The target was the hemerythrin-like metal-binding protein from Rhizomicrobium.

Target sequence: MAYMEWNTALKVGIAIFDDEHKKLIAVINRLHEALQAGCGQADLLREVDHLIDYTAMHFRHEEMYFDDWSYPAAKPHCASHAALYGKMCGFRHAITSSNGSGFHGLRATEEMLKFLKSWWFDHILIEDQAYGTYLMNKGVR

Starting minibinder: MSKEELKQMRKDYKKKIKKVNAQIPSDEFDNYSYKKQDQLYAEFRKLMSEYDKVTALYKKFLQ

Modelled complex:
């Protein structure tokens, strides 16, 4: 069973972003798999950095569309993106600040995964659905 | 530069950004060295920076 599963309720209706959301979920699942496998801190941080980098890339890609199509709620949506990015950097810091303590680093990673799973479901179902409706009405597919 | 030239440059950068974006979460990407993976992320950030510069110039024509 995957830790987080994409389903059709998450579809926002813009093909490129539906695909990117599926890939984001796969990156989250890879971090969870590394945690479950008992990977060392260096391997966990590599997966965390991959997730942060992919998330930042995905957010900028959406924000480019918000700008190109004059999405009315772009400002609060971009603020949500900035807040999540800051939160992810905070989790990364907590993981590295465990100073090689396996229990603290593993717990910080687990807390990150629980937070991200909930955050992404809510964000896609509410904020991303809103931009999907707007863009589809503009003819974007 | 003219407005039309800036509009075309924005389109060209978007095509390049889309191409890099499609590579990063692929299975092939997971098999790349860490150095190559980081180079692709750096390429995305560079393209995004250039796109932002061109977009700022383009918007001056729009007022």
């Amino acid at each position: 069973m995957a830790y987080m599963e994409w389903n059709t309720a998450l579809k926002v209706g813009i093909a490129i972003f539906d695909d990117e959301h599926k890939k984001l979920i796969a990156v989250i699942n890879r971090l969870h798999e590394a945690l479950q496998a008992g990977c060392g801190q260096a391997d966990l941080l590599r997966e965390v950095d991959h997730l942060i980098d992919y998330t930042a890339m995905h957010f900028r890609h959406e924000e480019m569309y918000f700008d190109d199509w004059s999405y009315p709620a772009a400002k609060p949506h971009c603020a949500s993106h900035a807040a999540l990015y800051g939160k992810m950097c905070g989790f990364r810091h907590a993981i590295t600040s465990s100073n090689g303590s396996g229990f603290h680093g593993l717990r910080a990673t687990e807390e990150m995964l629980k937070f991200l799973k909930s955050w992404w479901f809510d964000h896609i179902l509410i904020e991303d659905q809103a931009y999907g409706t707007y863009l589809m009405n503009k003819g974007v597919r | 530069m003219s407005k039309e030239e800036l509009k075309q440059m924005r389109k060209d950068y978007k095509k390049k950004i889309k191409k890099v974006n499609a590579q990063i979460p692929s299975d092939e990407f997971d098999n790349y060295s860490y150095k190559k993976q980081d180079q692709l992320y750096a390429e995305f950030r560079k393209l995004m920076s250039e796109y932002d510069k061109v977009t700022a110039l383009y918007k001056k024509f729009l007022q």

Every structure and outcome here was predicted by a model, so these are plausible guesses rather than measurements.

The first mutant carried Y51K in the binder's third helix, where Tyr51 had rested on target Met64 and hydrogen-bonded to target Asp68. The calculation strongly disfavored it against the starting design, our initial baseline. No reliable pose emerged, but a flexible lysine presumably could not match the ring's packing.

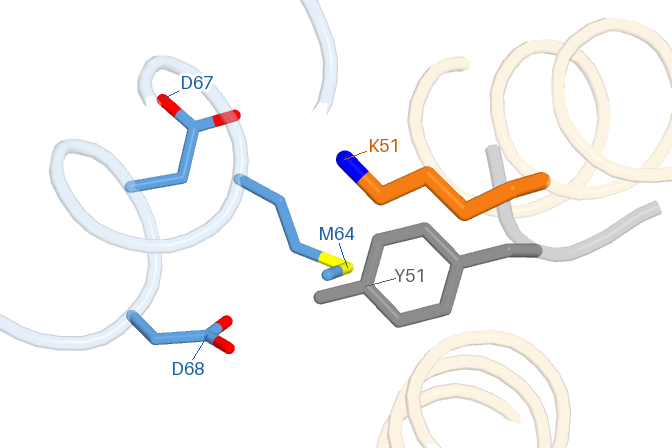
Y51K is shown with the old side chain in gray, the new one in orange, and target Met64, Asp67 and Asp68 in blue. Dashes in these pictures mark polar contacts in a single prediction; a bond that most other predictions lack is treated as absent in the text.

Next came F44L and R45D in the same helix. Phe44 had lain against target Met57 and Arg60, while Arg45 had grazed target Asp53. The pair was disfavored, and the binder could not be placed with confidence. Lost aromatic surface or repulsion between the aspartates might have been responsible.

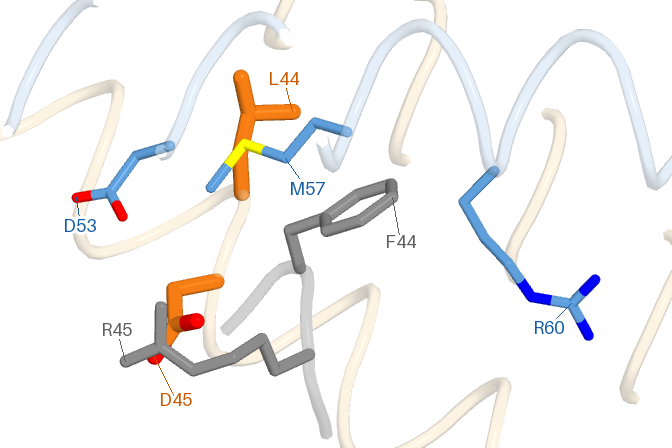
F44L and R45D are shown with target Asp53, Met57 and Arg60.

K59I, late in the third helix, replaced a lysine that had formed a salt bridge with target Asp67. The calculation was indifferent. Isoleucine made no lasting contact, which suggested that the bridge was dispensable, and the starting design remained the baseline.

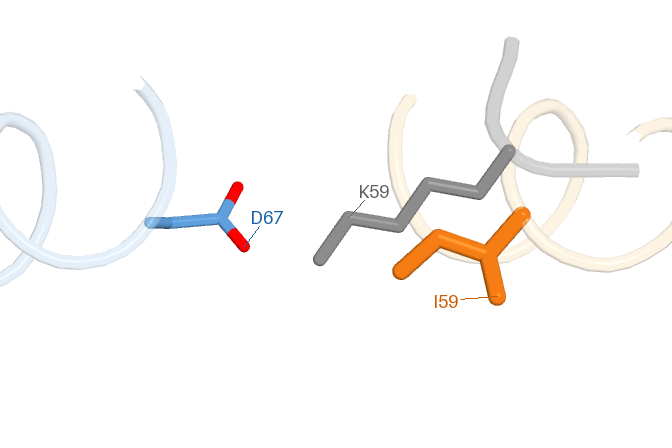
K59I is shown with target Asp67.

In the first helix, K18E was combined with I24V. Lys18 had touched target Ile16, and Ile24 had sat against target Tyr54 and Met57. This mutant was favored by the calculation and became the baseline. In a shifted pose, Glu18 lay against target His61 and hydrogen-bonded to both His61 and Tyr65, while the backbone of Val24 bonded to target Lys23. Binder Asn21 also gained bonds to that lysine but left target Met57. The new polar contacts may have helped, though neither replacement could be credited alone.

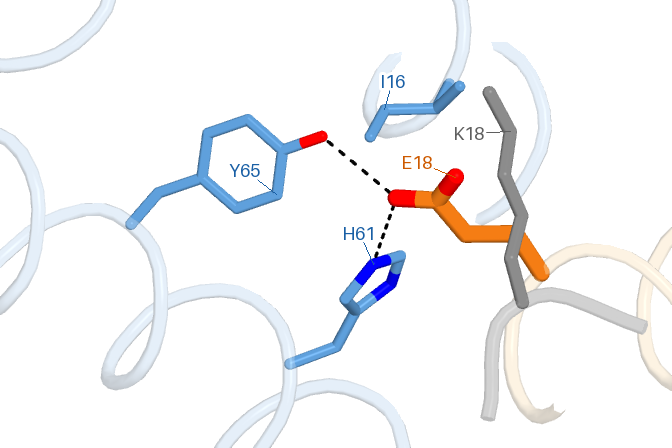
K18E is shown with target Ile16, His61 and Tyr65.

On that background came S26G in a loop and D30E in the second helix. Ser26 had leaned on target Lys22 and Lys23, and Asp30 had brushed target Ala26 and Arg30. The result was neutral, and neither was kept. Gly26 only skimmed the target and Glu30 found no steady partner, so the original side chains probably contributed little.

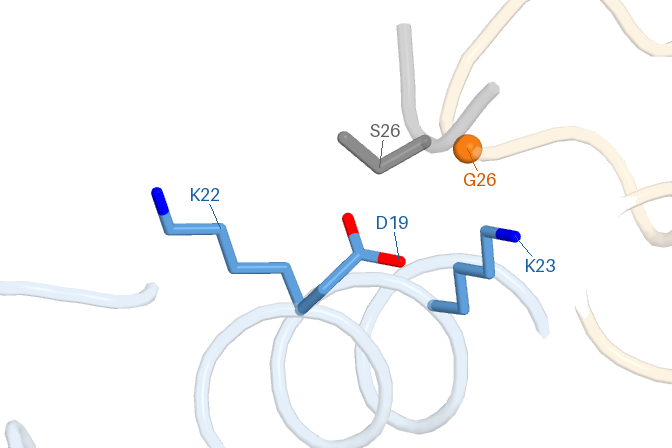
S26G is shown with target Asp19, Lys22 and Lys23.

Another mutant joined I17V in the first helix to S26N. Ile17 had contacted target Met64, and Ser26 the same two target lysines. The calculation had no preference, and the baseline stood. Val17 still reached target Met64 and Asn26 still met target Lys23, apparently preserving enough of the packing.

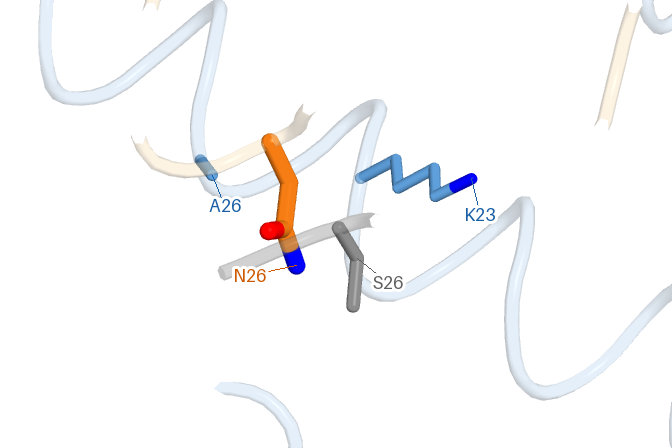
S26N is shown with target Lys23 and Ala26, with the old binder laid onto the new pose.

V24E was then paired with M48Q. Val24 had bonded to target Lys23 through its backbone, and Met48, in the third helix, had covered target Ala56, Met57 and Arg60. The calculation disfavored this mutant. Glu24 touched target Lys23 without forming a salt bridge, and Gln48 retained only target Arg60. Making two nonpolar side chains polar probably cost hydrophobic contact at one or both sites.

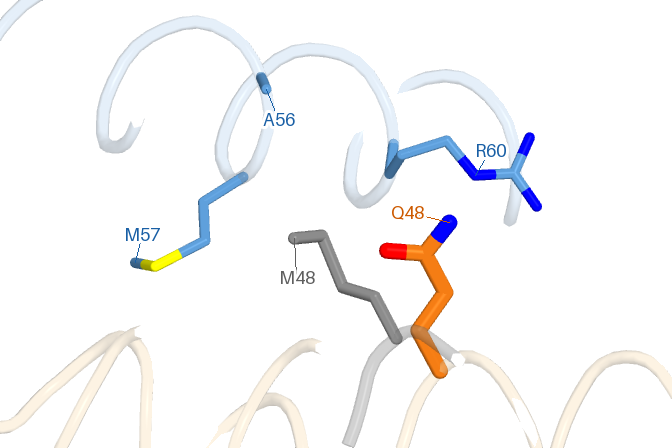
M48Q is shown with target Ala56, Met57 and Arg60.

D52N changed a third-helix aspartate that had formed a salt bridge with target Arg60. It was disfavored. Asn52 held no steady contact, and binder Asn21 changed partners elsewhere. Because asparagine is nearly the same size as aspartate, the missing negative charge was the likely cause.

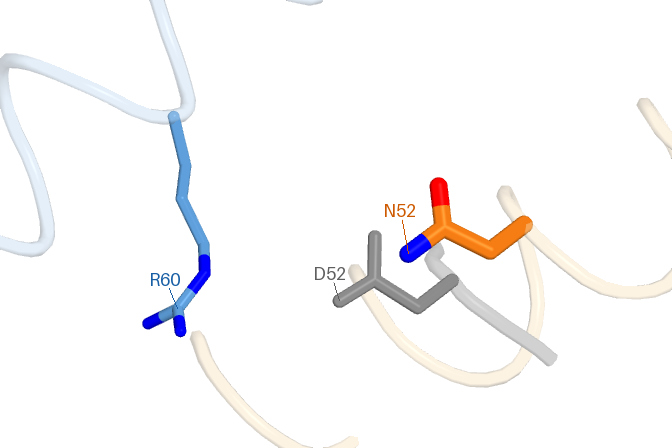
D52N is shown with target Arg60.

The next mutant carried R10Q and Y34F. Arg10, in the first helix, had bridged to target Asp67 and Asp68. Tyr34, in the third, had lain along target Arg46, Glu47 and His50, with a hydrogen bond to the glutamate. The calculation disfavored the pair. Gln10 lost both salt bridges, and Phe34 kept only target Arg46, so either the charge or the hydroxyl could have mattered.

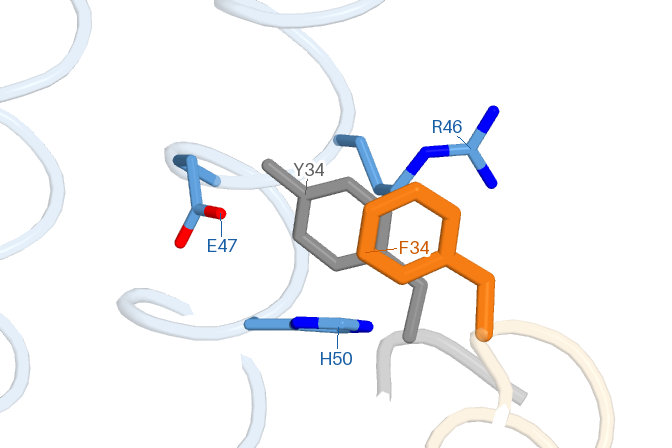
Y34F is shown with target Arg46, Glu47 and His50.

Y34W and Y41N changed that tyrosine and another in its helix, which had rested on target His50, Asp53 and Tyr54. This combination was disfavored. Trp34 preserved the packing but not the hydrogen bond, while Asn41 reached only target Asp53. Losing the broad ring at position 41 was a plausible cause, as was losing the bond at 34.

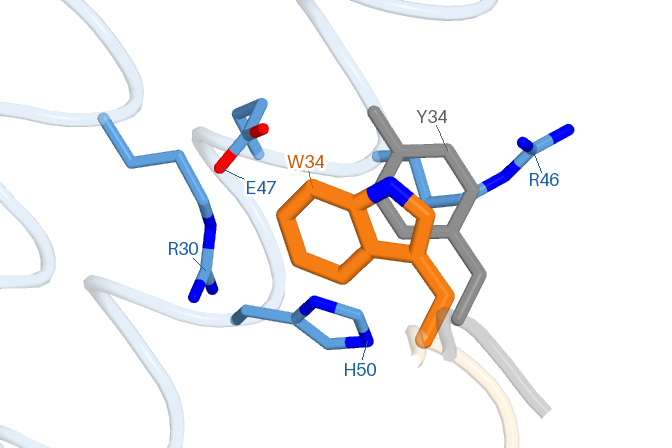
Y34W is shown with target Arg30, Arg46, Glu47 and His50.

E18Y replaced the glutamate that had hydrogen-bonded to target His61 and Tyr65. It was neither favored nor disfavored, and was not carried forward. The pose shifted, with Tyr18 lying across target His61, Met64 and Tyr65. Aromatic packing seemed to compensate for the lost bonds.

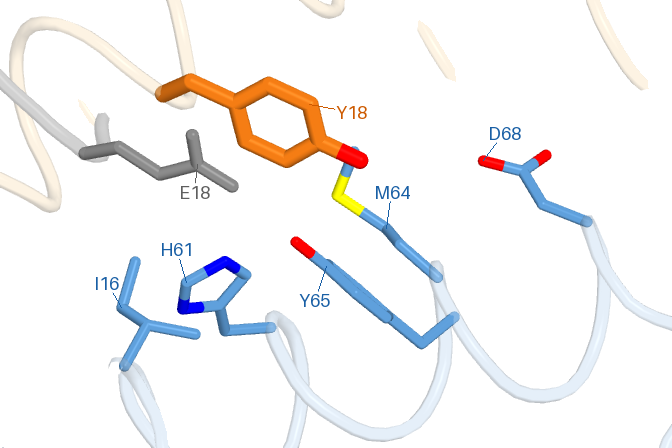
E18Y is shown with target Ile16, His61, Met64, Tyr65 and Asp68.

S26N returned alongside K59F, altering the loop contact with target Lys22 and Lys23 and the salt bridge to target Asp67. The calculation put this mutant about level with the baseline, which stayed. Asn26 touched target Lys23, and Phe59 hardly reached target Asp67. Both positions again appeared tolerant.

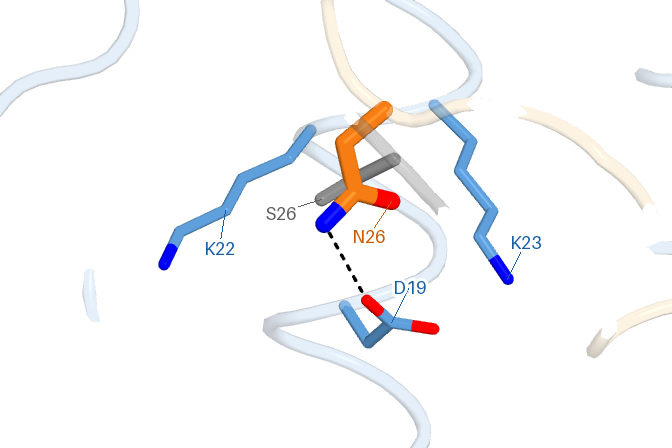
S26N is shown with target Asp19, Lys22 and Lys23.

E18Q and A22R both fell in the first helix, where Glu18 had bonded to target His61 and Tyr65 and Ala22 had just brushed target Lys23. The outcome was neutral, and neither was adopted. Gln18 kept the bond to target Tyr65, binder Asn21 picked up target His61, and Arg22 had no stable partner. A negative charge at position 18 thus seemed unnecessary.

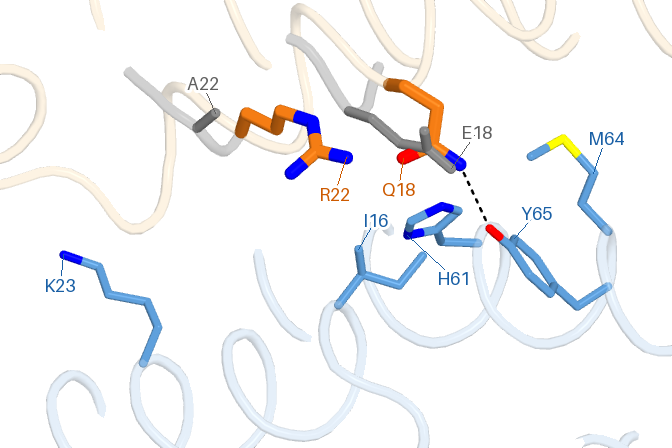
E18Q and A22R are shown with target Ile16, Lys23, His61, Met64 and Tyr65.

E18K and Y34F together changed the side chains that had hydrogen-bonded to target His61 and Tyr65 and to target Glu47. The calculation strongly disfavored them. With no dependable pose, there were no contacts to explain why. Restoring lysine may have undone the earlier gain, but Y34F had also appeared in a disfavored mutant.

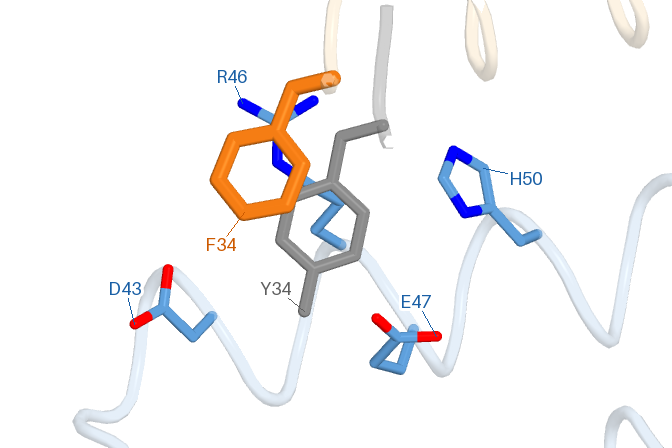
Y34F is shown with target Asp43, Arg46, Glu47 and His50.

R10A and R45I replaced two binder arginines. In this baseline, Arg10 had salt bridges to target Asp67 and Asp68, and Arg45 had one to target Asp53. The mutant was disfavored by a wide margin. Neither new residue engaged the target steadily, probably because nonpolar side chains offered those carboxylates nothing to pair with.

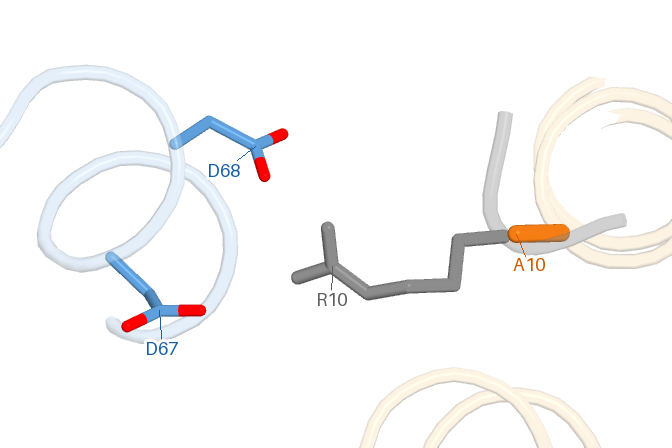
R10A is shown with target Asp67 and Asp68.

R10P and R45S replaced the same two salt-bridging arginines. The calculation heavily disfavored this pair and gave no trustworthy pose. The lost charges were again a likely cause, and proline may also have disturbed the first helix.

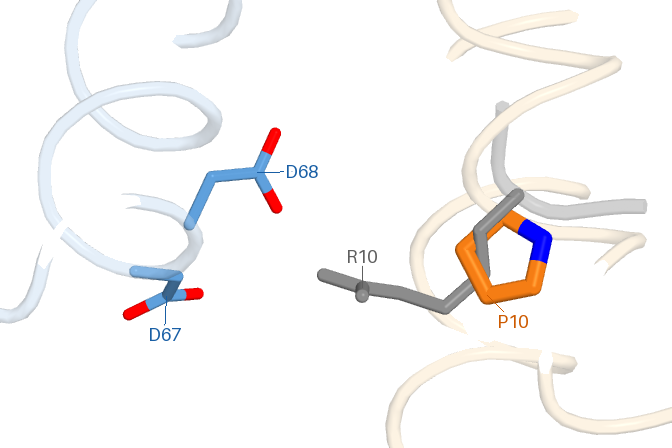
R10P is shown with target Asp67 and Asp68.

In the third helix, M48F came with K59H. Met48 had contacted target Ala56, Met57 and Arg60, and Lys59 had paired with target Asp67. The calculation favored this mutant, and both replacements entered the baseline. Phe48 spread over target Met57, Arg60 and Met64, while His59 hydrogen-bonded to target Asp67. Aromatic rings pack well against methionine, and position 59 had seemed tolerant, but the two contributions were not separated.

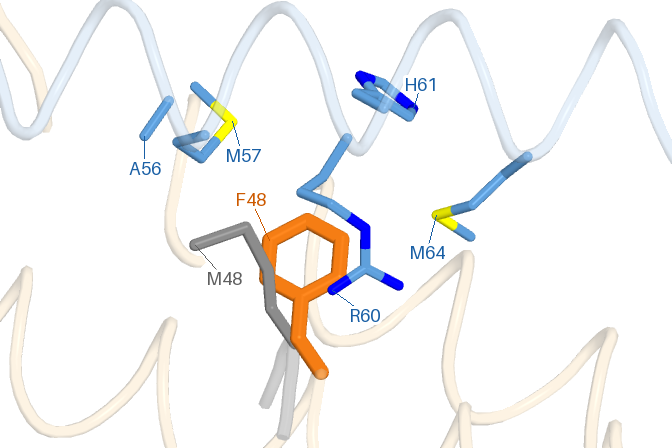
M48F is shown with target Ala56, Met57, Arg60, His61 and Met64.

P25V changed the end of the first helix, where Pro25 had made only glancing contact with target Lys23. It was favored by the calculation and kept. Val25 settled against target Asp19, and binder Val24 gained target Met57. Binder Asn21 bonded to target His61 while giving up bonds to target Lys23 and Tyr54. Removing proline's backbone constraint may have let this end of the helix fit more closely.

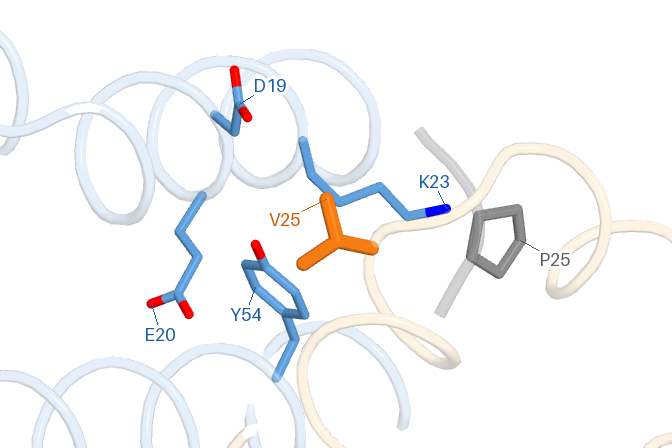
P25V is shown with target Asp19, Glu20, Lys23 and Tyr54, with the old binder laid onto the new pose.

That mutant was the best design overall. It carried K18E, I24V, P25V, M48F and K59H, had a confidently predicted interface, and was strongly favored over the start.

Final sequence: MSKEELKQMRKDYKKKIEKVNAQVVSDEFDNYSYKKQDQLYAEFRKLFSEYDKVTALYHKFLQ

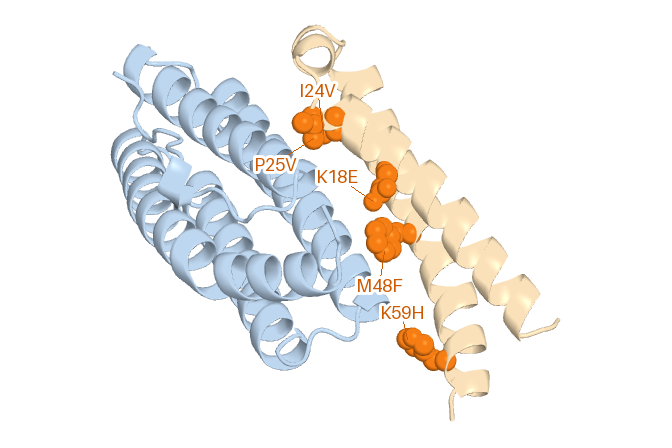
The final complex is shown with the target in pale blue, the binder in pale orange, and the side chains that differ from the start as orange spheres.

So what did this target want from a binder? The predictions favored nonpolar and aromatic cover over target Tyr54, Met57, Arg60 and Met64, supplied by binder Ile17, Val24, Tyr41, Phe44, Phe48 and Tyr51. Around that patch, they favored complementary charges: binder Arg10 against target Asp67 and Asp68, binder Arg45 against target Asp53, and binder Asp52 against target Arg60. On the binder, they also preferred valine to proline at 25, accepted glutamate, glutamine or tyrosine at 18, and allowed some freedom at 22, 26, 30 and 59.

The clearest things to avoid in the binder were lysine at 51 and loss of the negative charge at 52, each tested alone. On the evidence of paired replacements only, the predictions also disfavored removing the arginines at 10 and 45, giving up Tyr34 or the rings at 41 and 44, making 24 and 48 polar, and putting lysine at 18.